# Side-chain swaps in a nanobody against a C2 domain-containing protein

A glutamate projected from a helix at the centre of the site, flanked by leucines and polar side chains. It belonged to the target, a C2 domain-containing protein from Euteleostomi, possibly represented here by a single domain. The binder was a nanobody. Nothing was measured: every structure and outcome was computed.

Target sequence: MGIISFVFVVQSTVLPDTSKKSRQKTRAVAKTTNPIFNHTMVYDGFKPEDLKEACVELSVWDHNKFANHFLGGLRIGLGTGKSYGIAVDWMDSTLDEATLWERMINSPNTWVEDTLPLRMLMVAKMTK

Starting nanobody: EVQLVESGGGLVQAGGSLRLSCVASGIDFDLNRMAWYRQPPGNERDWVATIQGDSTKYADSVKGRFTVSRDNAKNTLYLQMNSLEPEDTATYYCWDVAAMIWGQGTLVTVSS

In silico complex, binder last:
Amino acid sequence: MGIISFVFVVQSTVLPDTSKKSRQKTRAVAKTTNPIFNHTMVYDGFKPEDLKEACVELSVWDHNKFANHFLGGLRIGLGTGKSYGIAVDWMDSTLDEATLWERMINSPNTWVEDTLPLRMLMVAKMTK
Amino acid sequence: EVQLVESGGGLVQAGGSLRLSCVASGIDFDLNRMAWYRQPPGNERDWVATIQGDSTKYADSVKGRFTVSRDNAKNTLYLQMNSLEPEDTATYYCWDVAAMIWGQGTLVTVSS
Repeated sequence: MGIISFVFVVQSTVLPDTSKKSRQKTRAVAKTTNPIFNHTMVYDGFKPEDLKEACVELSVWDHNKFANHFLGGLRIGLGTGKSYGIAVDWMDSTLDEATLWERMINSPNTWVEDTLPLRMLMVAKMTK
Repeated sequence: EVQLVESGGGLVQAGGSLRLSCVASGIDFDLNRMAWYRQPPGNERDWVATIQGDSTKYADSVKGRFTVSRDNAKNTLYLQMNSLEPEDTATYYCWDVAAMIWGQGTLVTVSS
């Protein structure tokens, strides 16, 4: 029986990301099925009014040397179905994801934390 | 104009129950996510519970004791609080996520 080896990377993007400049990544973590990243992603420069319009998309990937495979993701935002007055597919946060974002908005000086299940994201580009 | 008005607070003995109400106007109640928060004396505002449609989520400290619900015909959000403890003493606020507004709060005091 062979050993299946993963090379885990987590990517973060703030949506809407029209400039494609919000992407951040963790280091790669290999040789385990239970990766721990200990990574802090920082996004600054948000205006308070933008917090209801934004969504942080996290994606977990297997970055082996032959291919990058999407393993699952999260969309952490208010889940309203719209952003800046426009209907968007990516403002689709589950209740658990949306509650974490809401708690963050309402607790500006305190870390909030949760455990969230990774899921398939609706956007087809996440499959490649 | 969106307005939220909480009521139902008061003094209650430990182990007792209270039901809080939050009457909303100016929103589409069926489509909105609403929440309860509480602010204990001298402390910051803490999340208690959230409801969206039929789905609910609770803070660990109240799980099993508090139930959030709503009556869309009355535009009213409820918080049923059972097995109250002195640590539940706080001003309770309702929160509408879409409008990002608070009510004025209702005081709950739990005596030993």

Residues were numbered sequentially along each chain, not by an antibody scheme. The central glutamate was target Glu102, to which binder Tyr37 hydrogen-bonded. Every swap was made in the binder, and each variant was built on and compared with the baseline, the best design up to that point.

## The binder surface around target Glu102 and Leu95

Lysine in place of Ala35 (CDR1), with asparagine in place of Val97 (CDR3), severely compromised predicted affinity. Ala35 had only grazed target Glu102, while Val97 had packed against it and target Leu78. The variant could not be placed confidently on the target, so its contacts were unknown. Lysine might have complemented the glutamate's charge, but perhaps lacked room.

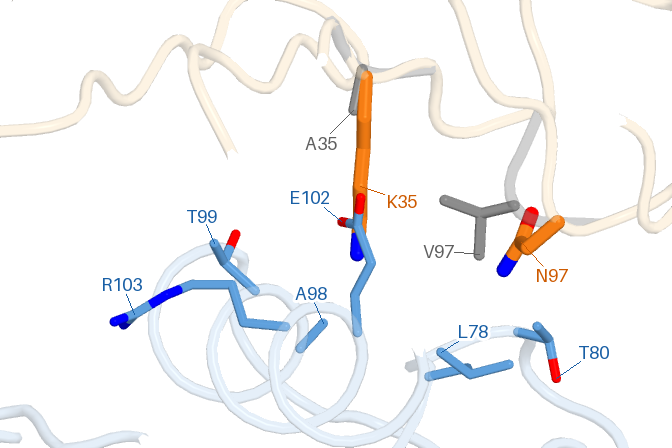
Lysine in place of Ala35 and asparagine in place of Val97, overlaid on the earlier pose near target Leu78 and Glu102, with old side chains gray, new ones orange and target residues blue. Each close-up shows one of several predicted models, with close polar atoms joined by dashes; the text counts only contacts that most of the models share.

With isoleucine in place of Arg33 (CDR1), and tyrosine in place of Ser55 and arginine in place of Thr56 (both CDR2), the predicted interaction was badly undermined. Arg33 had hydrogen-bonded to the backbone of target Leu78, which isoleucine cannot do, and the small CDR2 residues had skimmed target Leu95. No reliable pose emerged to show which swap was responsible.

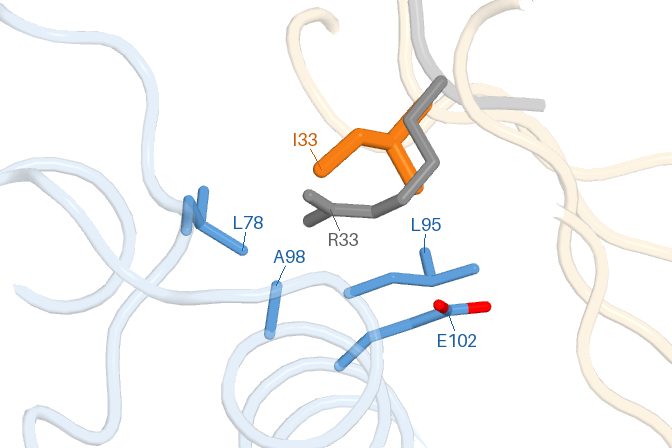
Isoleucine in place of Arg33, with target Leu78, Leu95, Ala98 and Glu102.

Leucine in place of Thr50 and glycine in place of Ser55, both in CDR2, amounted to a large predicted downgrade. Thr50 had sat at the edge of contact with target Leu95, Thr99 and Glu102. The variant's binding mode was uncertain, but a larger nonpolar group may have fitted poorly beside the glutamate.

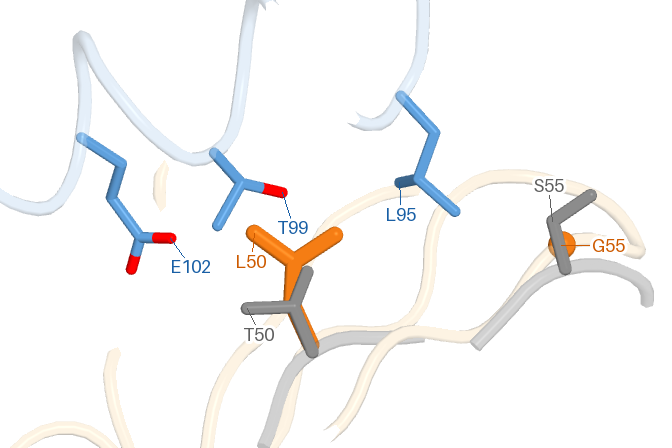
Leucine in place of Thr50 and glycine in place of Ser55, with target Leu95, Thr99 and Glu102.

Predicted affinity after isoleucine in place of both Thr50 and Ser55 was sharply reduced, again without a dependable pose. The two variants shared a bulkier hydrophobe at position 50, consistent with limited space there, although both also lost Ser55.

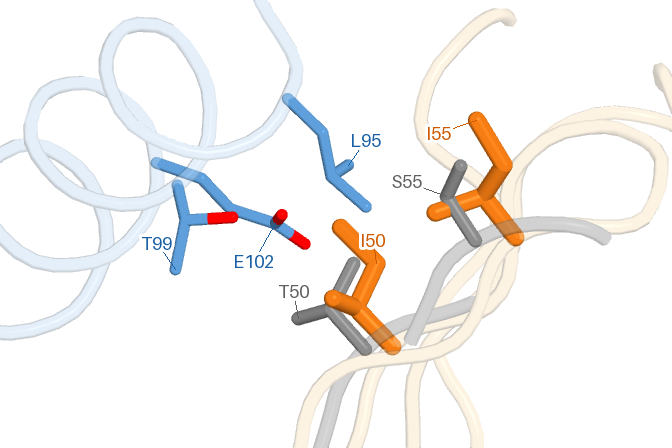
Isoleucine in place of Thr50 and Ser55, with target Leu95, Thr99 and Glu102.

Carrying leucine in place of Arg33 and alanine in place of Thr50, the binder formed a stronger predicted interaction than the baseline. Leu33 gave up the hydrogen bond to the target Leu78 backbone, but still packed on target Leu95 and Ala98 and also reached Glu102. Ala50 made little contact. Elsewhere, binder Trp47 gained a hydrogen bond to target Glu102, and binder Gln52 to the target Ser93 backbone. The smaller side chains may have let the surfaces settle together. Both swaps entered the baseline.

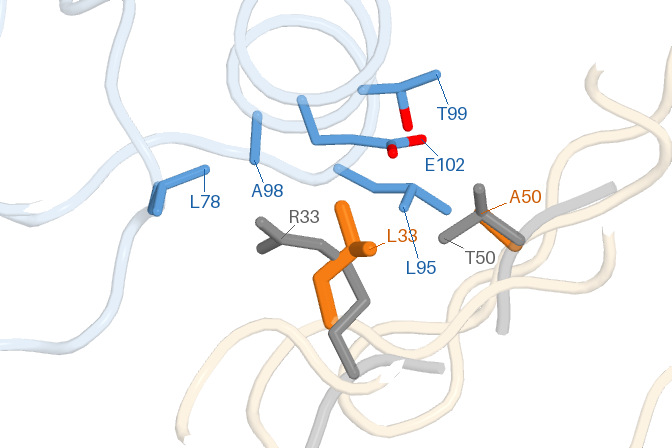
Leucine in place of Arg33 and alanine in place of Thr50, with target Leu78, Leu95, Ala98, Thr99 and Glu102.

## The target loops at Leu78 and Ser93

Arginine in place of Gln52 (CDR2), with serine in place of Val97, boosted predicted affinity. Gln52 had hydrogen-bonded to the backbone of target Ser93 and Leu95. Arg52 instead linked the backbones of target Leu78 and Ser93 while still packing on Leu95, a role suited to its long reach and multiple hydrogen-bond donors. Ser97 kept valine's contact with target Leu78, and the backbone of binder Ala98 gained a hydrogen bond to target Lys52. Either swap could have contributed, and both were carried forward.

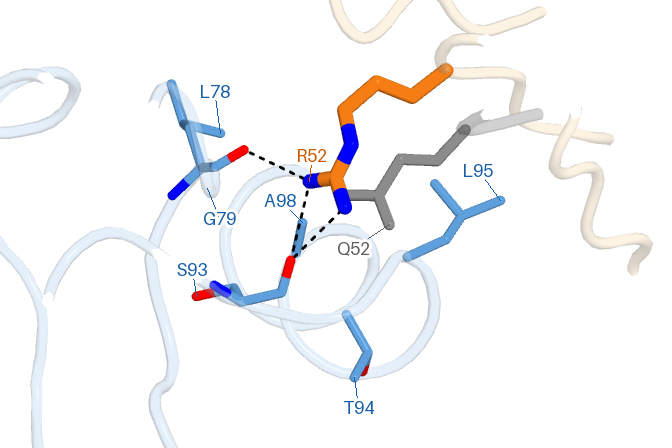
Arginine in place of Gln52, with target Leu78, Gly79, Ser93 and Leu95.

With lysine in place of Arg52 and leucine in place of Lys57 (CDR2), the predicted interaction was essentially undisturbed. The new lysine also bridged the target loops, through the backbones of Gly79 and Ser93. Leu57 lost the salt bridge to target Asp96 but kept the packing on Leu95 and Thr99. That salt bridge therefore appeared dispensable, unless the other swap had compensated. The baseline was retained.

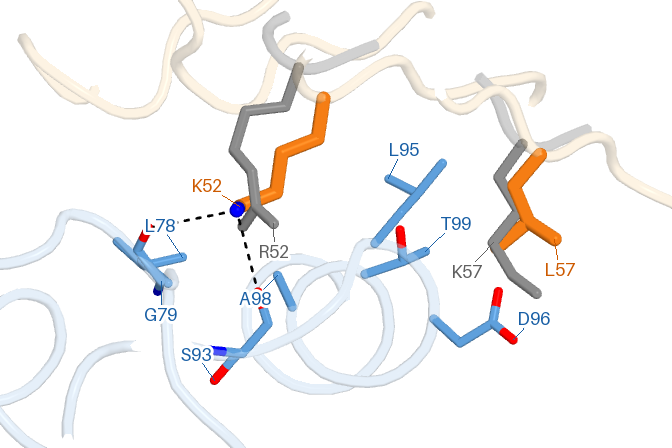
Lysine in place of Arg52 and leucine in place of Lys57, with target Leu78, Gly79, Ser93, Leu95 and Asp96.

## The face of the central helix

Phenylalanine in place of Leu33 and threonine in place of Ile51 (CDR2) were together a predicted downgrade. The ring kept leucine's contacts and added target Thr99, while position 51 remained peripheral. However, binder Tyr37 lost its hydrogen bond to target Asn106, binder Trp47 lost its bond to target Glu102, and binder Ser97 left target Leu78. The extra bulk may have shifted the binder at its neighbours' expense.

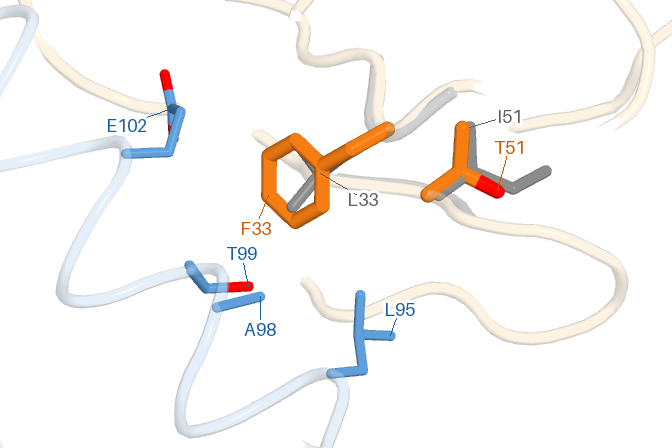
Phenylalanine in place of Leu33 and threonine in place of Ile51, with target Leu95, Ala98, Thr99 and Glu102.

Predicted affinity after leucine in place of Arg52, Lys57 and Trp95 (CDR3) fell steeply, and no credible pose was found. Leucine could reproduce neither the hydrogen bonds of Arg52 nor the broad ring that Trp95 had laid against target Glu102 and Asn106. Since Leu57 had been tolerated earlier, the other two swaps were the likelier causes.

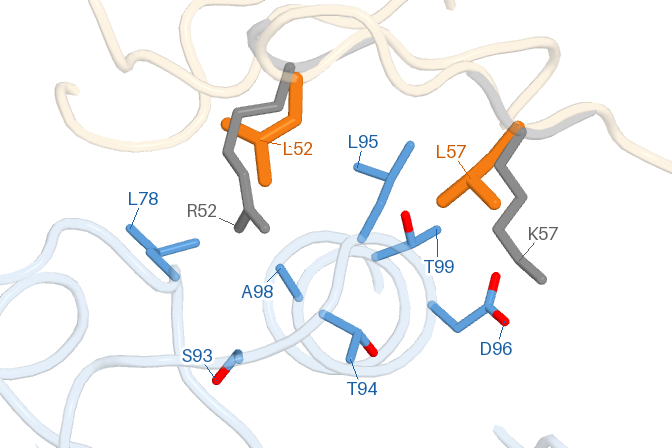
Leucine in place of Arg52 and Lys57, overlaid on the earlier pose near target Leu78, Ser93, Leu95 and Asp96.

Carrying lysine in place of Leu33, proline in place of Arg52 and glycine in place of Ser97, the binder formed a far weaker predicted interaction, with no well-defined pose. The swaps put a charge beside nonpolar target Leu95 and Ala98, removed the donors that had bridged the target loops, and deleted a side chain facing target Leu78. Any of these could have been costly.

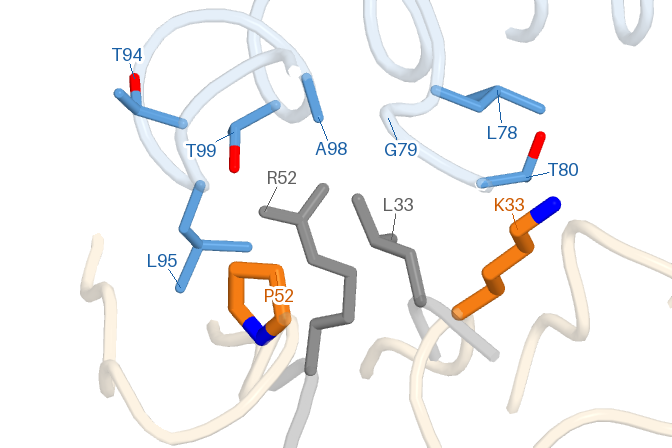
Lysine in place of Leu33 and proline in place of Arg52, overlaid on the earlier pose near target Leu78, Leu95 and Ala98.

Isoleucine in place of Ala35, phenylalanine in place of Ile51 and threonine in place of Ser97 greatly compromised predicted affinity. Ile35 and Thr97 both newly packed on target Glu102, and binder Trp95 gained a hydrogen bond to it, while Phe51 stayed marginal. Binder Trp47 lost its bond to that glutamate, and binder Leu33 lost touch with target Leu95. Crowding around the glutamate was one plausible explanation.

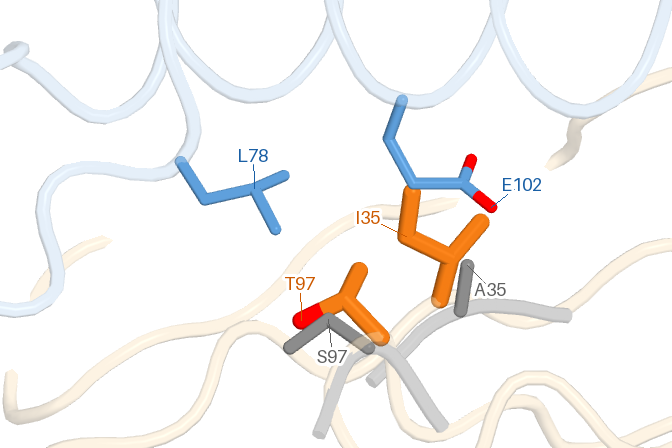
Isoleucine in place of Ala35 and threonine in place of Ser97, with target Leu78 and Glu102.

With tyrosine in place of both Leu33 and Ile51, and asparagine in place of Ser97, the predicted interaction was heavily undermined. Tyr33 hydrogen-bonded to target Thr99 and Glu102, Asn97 added packing on Glu102, and Tyr51 made no lasting contact. Meanwhile, hydrogen bonds disappeared between binder Trp47 and target Glu102, binder Arg52 and target Leu78, and binder Ala98 and target Lys52. As with phenylalanine, a ring at position 33 coincided with losses elsewhere.

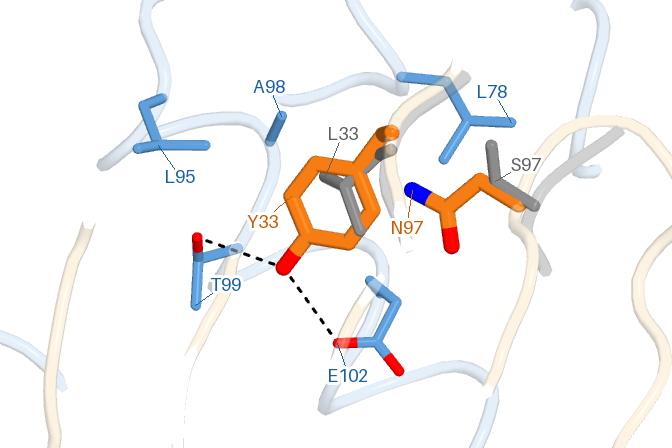
Tyrosine in place of Leu33 and asparagine in place of Ser97, with target Leu78, Leu95, Ala98, Thr99 and Glu102.

Glycine in place of Asp30 (CDR1), threonine in place of Ala50 and glutamate in place of Ala99 (CDR3) amounted to a predicted upgrade. The restored Thr50 now hydrogen-bonded to target Glu102, which it had only brushed in the starting design. Binder Trp47 lost its bond to that glutamate, and binder Leu33 its packing on target Leu95. A compact hydroxyl donor suited the carboxylate, but positions 30 and 99, though without steady target contact, could have acted indirectly. All three swaps joined the baseline.

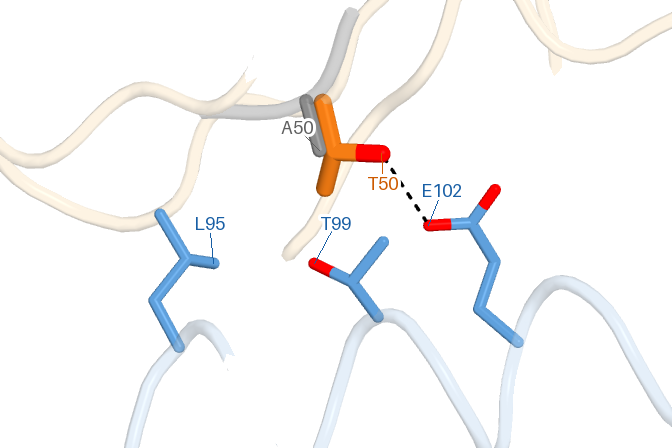
Threonine in place of Ala50, with target Leu95, Thr99 and Glu102.

## The margins and centre of the site

Predicted affinity after lysine in place of Arg52, leucine in place of Ser97 and phenylalanine in place of Met100 (CDR3) was much reduced. This time the lysine merely rested on target Gly79, without backbone hydrogen bonds. Leu97 still contacted target Leu78, and Phe100 added that residue to methionine's contacts with target Lys52 and Ile105. Binder Ala98 lost its hydrogen bond to target Lys52. Because lysine had been tolerated before, the bulkier CDR3 may have disturbed the fit.

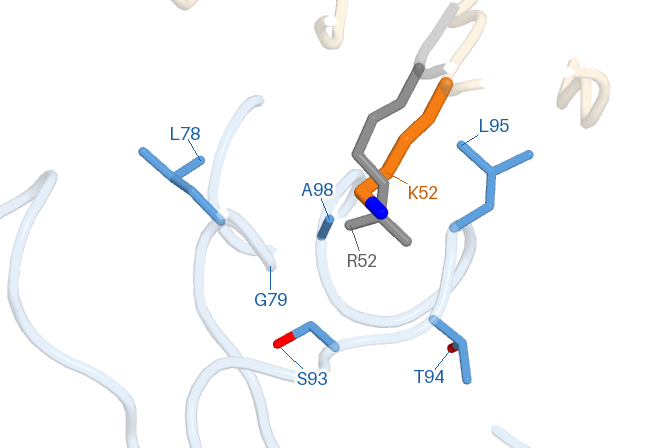
Lysine in place of Arg52, with target Leu78, Gly79, Ser93 and Leu95.

Carrying isoleucine in place of Leu33 and tyrosine in place of Ala35, the binder formed a much weaker predicted interaction. Ile33 only skimmed the target, where leucine had packed on Ala98 and Glu102. Tyr35 pressed on target Glu102, and binder Thr50 switched its hydrogen bond from that residue to target Thr99. Binder Arg52 also lost its bond to target Leu78. The large ring may have wedged the surfaces apart.

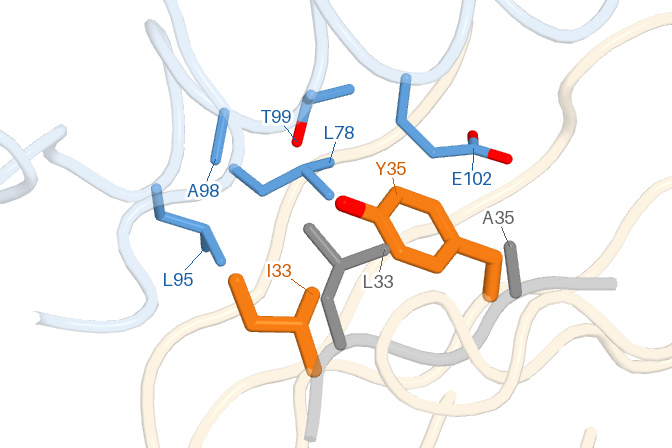
Isoleucine in place of Leu33 and tyrosine in place of Ala35, with target Leu78, Ala98, Thr99 and Glu102.

Aspartate in place of Phe29 (CDR1), arginine in place of Leu33 and tyrosine in place of Lys57 severely compromised predicted affinity, leaving the pose unresolved. Phe29 had made no steady target contact, but may have supported the fold of its loop. The other swaps returned a long, charged side chain to position 33 and removed the charge that had paired with target Asp96 and Asp114.

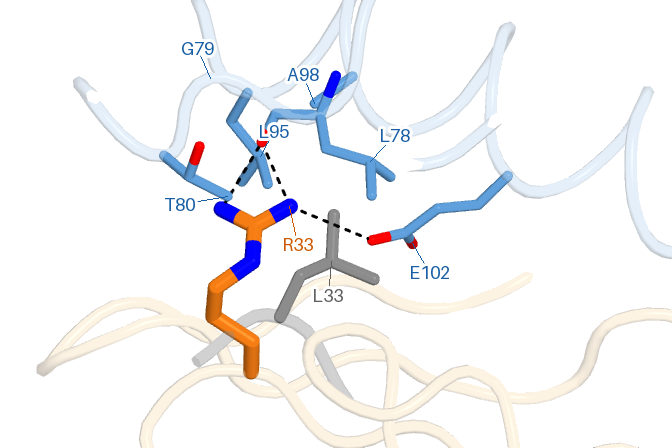
Arginine in place of Leu33, with target Leu78, Leu95, Ala98 and Glu102.

With tyrosine in place of Arg52, asparagine in place of Lys57 and leucine in place of Trp95, the predicted interaction was greatly undermined. No trustworthy complex was obtained. The swaps removed the arginine that bridged the target loops, the lysine that paired with the target aspartates, and the indole that hydrogen-bonded to target Asn106. Their separate costs could not be distinguished.

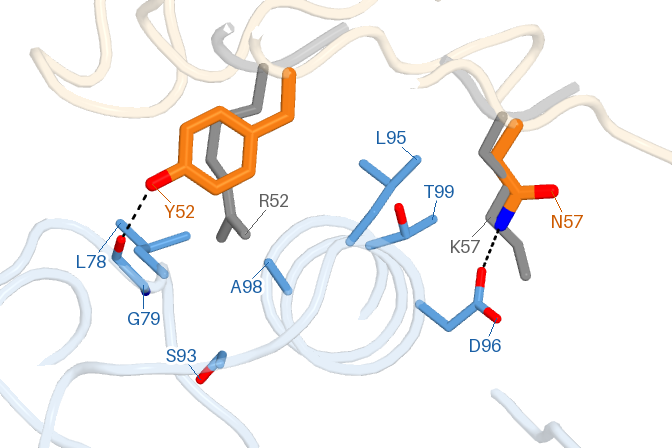
Tyrosine in place of Arg52 and asparagine in place of Lys57, with target Leu78, Ser93, Leu95 and Asp96.

Arginine in place of Leu33, glutamine in place of Arg52 and tyrosine in place of Lys57 made a large predicted downgrade. Arg33 formed a salt bridge with target Glu102 and hydrogen bonds to target Thr99 and the Leu95 backbone. Gln52, however, hardly reached the target, and Tyr57 packed on target Leu95 and Thr99 without lysine's salt bridges. Binder Ser55 and Ser97 also lost their packing. The new central contacts apparently did not offset these losses at the margins.

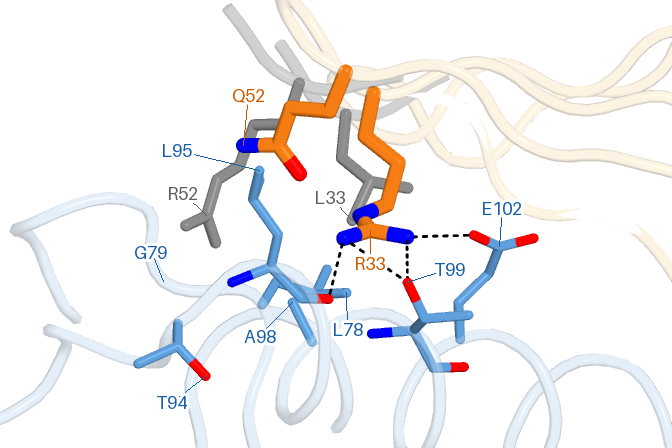
Arginine in place of Leu33 and glutamine in place of Arg52, with target Leu78, Leu95, Thr99 and Glu102.

Predicted affinity after asparagine in place of Arg52, alanine in place of Ser55 and methionine in place of Trp95 dropped markedly. Asn52 seemed too short to bridge the target loops, whereas Ala55 preserved the packing on target Leu95. Met95 still touched target Asn106, but without tryptophan's hydrogen bond or its contact with Glu102. Binder Ser97 moved from target Leu78 to Glu102, and binder Ala98 lost its bond to target Lys52, suggesting that CDR3 had shifted.

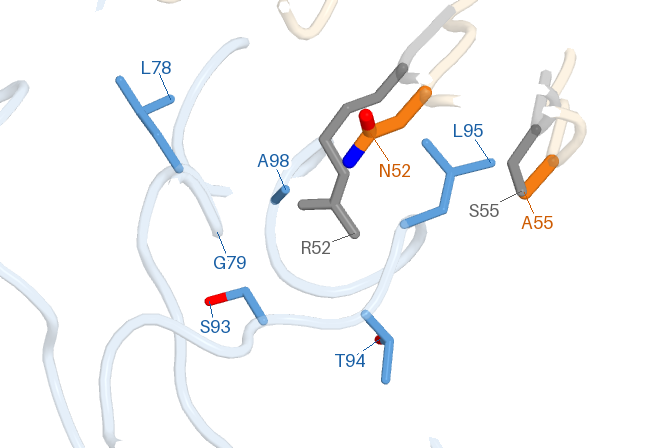
Asparagine in place of Arg52 and alanine in place of Ser55, with target Leu78, Ser93 and Leu95.

## The resulting interface

The best design overall carried Gly30, Leu33, Arg52, Ser97 and Glu99, with position 50 back at threonine. It was predicted to bind far better than the starting nanobody, through a confidently modelled interface.

Final nanobody: EVQLVESGGGLVQAGGSLRLSCVASGIDFGLNLMAWYRQPPGNERDWVATIRGDSTKYADSVKGRFTVSRDNAKNTLYLQMNSLEPEDTATYYCWDSAEMIWGQGTLVTVSS

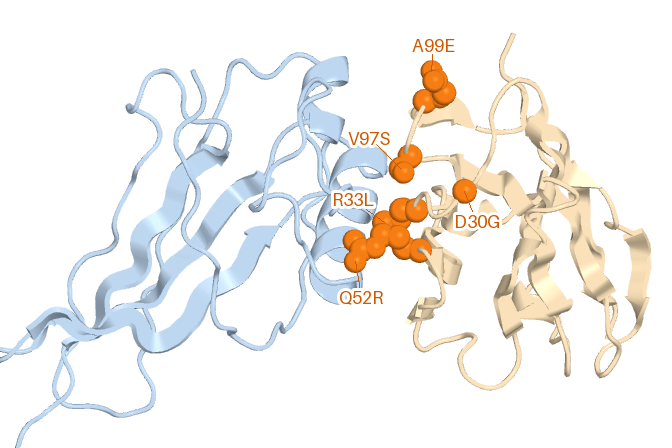
The whole final complex, with the target pale blue, the binder pale orange and side chains that differ from the start shown as orange spheres.

## What the predictions favored

Along the central helix, the predictions favored aromatic side chains and uncharged hydrogen-bond donors. Binder Tyr37 and Trp95 covered target Glu102 and Asn106, and binder Thr50 bonded to the glutamate. Binder Trp47 lay on target Thr99 and Arg103, and binder Trp102 on target Asn106. Tyr37 and these last two tryptophans were never varied, and Trp95 only together with Arg52, so their importance was largely inferred from contacts.

At the target loops, a long, positively charged donor at binder position 52, usually arginine, was favored for reaching the backbone around Leu78 and Ser93. Binder Lys57 paired with target Asp96 and Asp114, although leucine was tolerated there in one variant. On the other flank, a small serine at binder position 97 accompanied the backbone hydrogen bond from binder Ala98 to target Lys52, while binder Met100 packed on target Lys52 and Ile105.

Near target Ala98 and Glu102, modest size was preferred: leucine at binder position 33, alanine at 35, and threonine or alanine at 50. The predictions disfavored variants with rings at 33, larger residues at 35, bulky hydrophobes at 50, or no long donor in place of Arg52. Because swaps always came in groups, these preferences remained inferences. The recurring pattern to avoid was adding contact at the central glutamate while losing established contacts around it.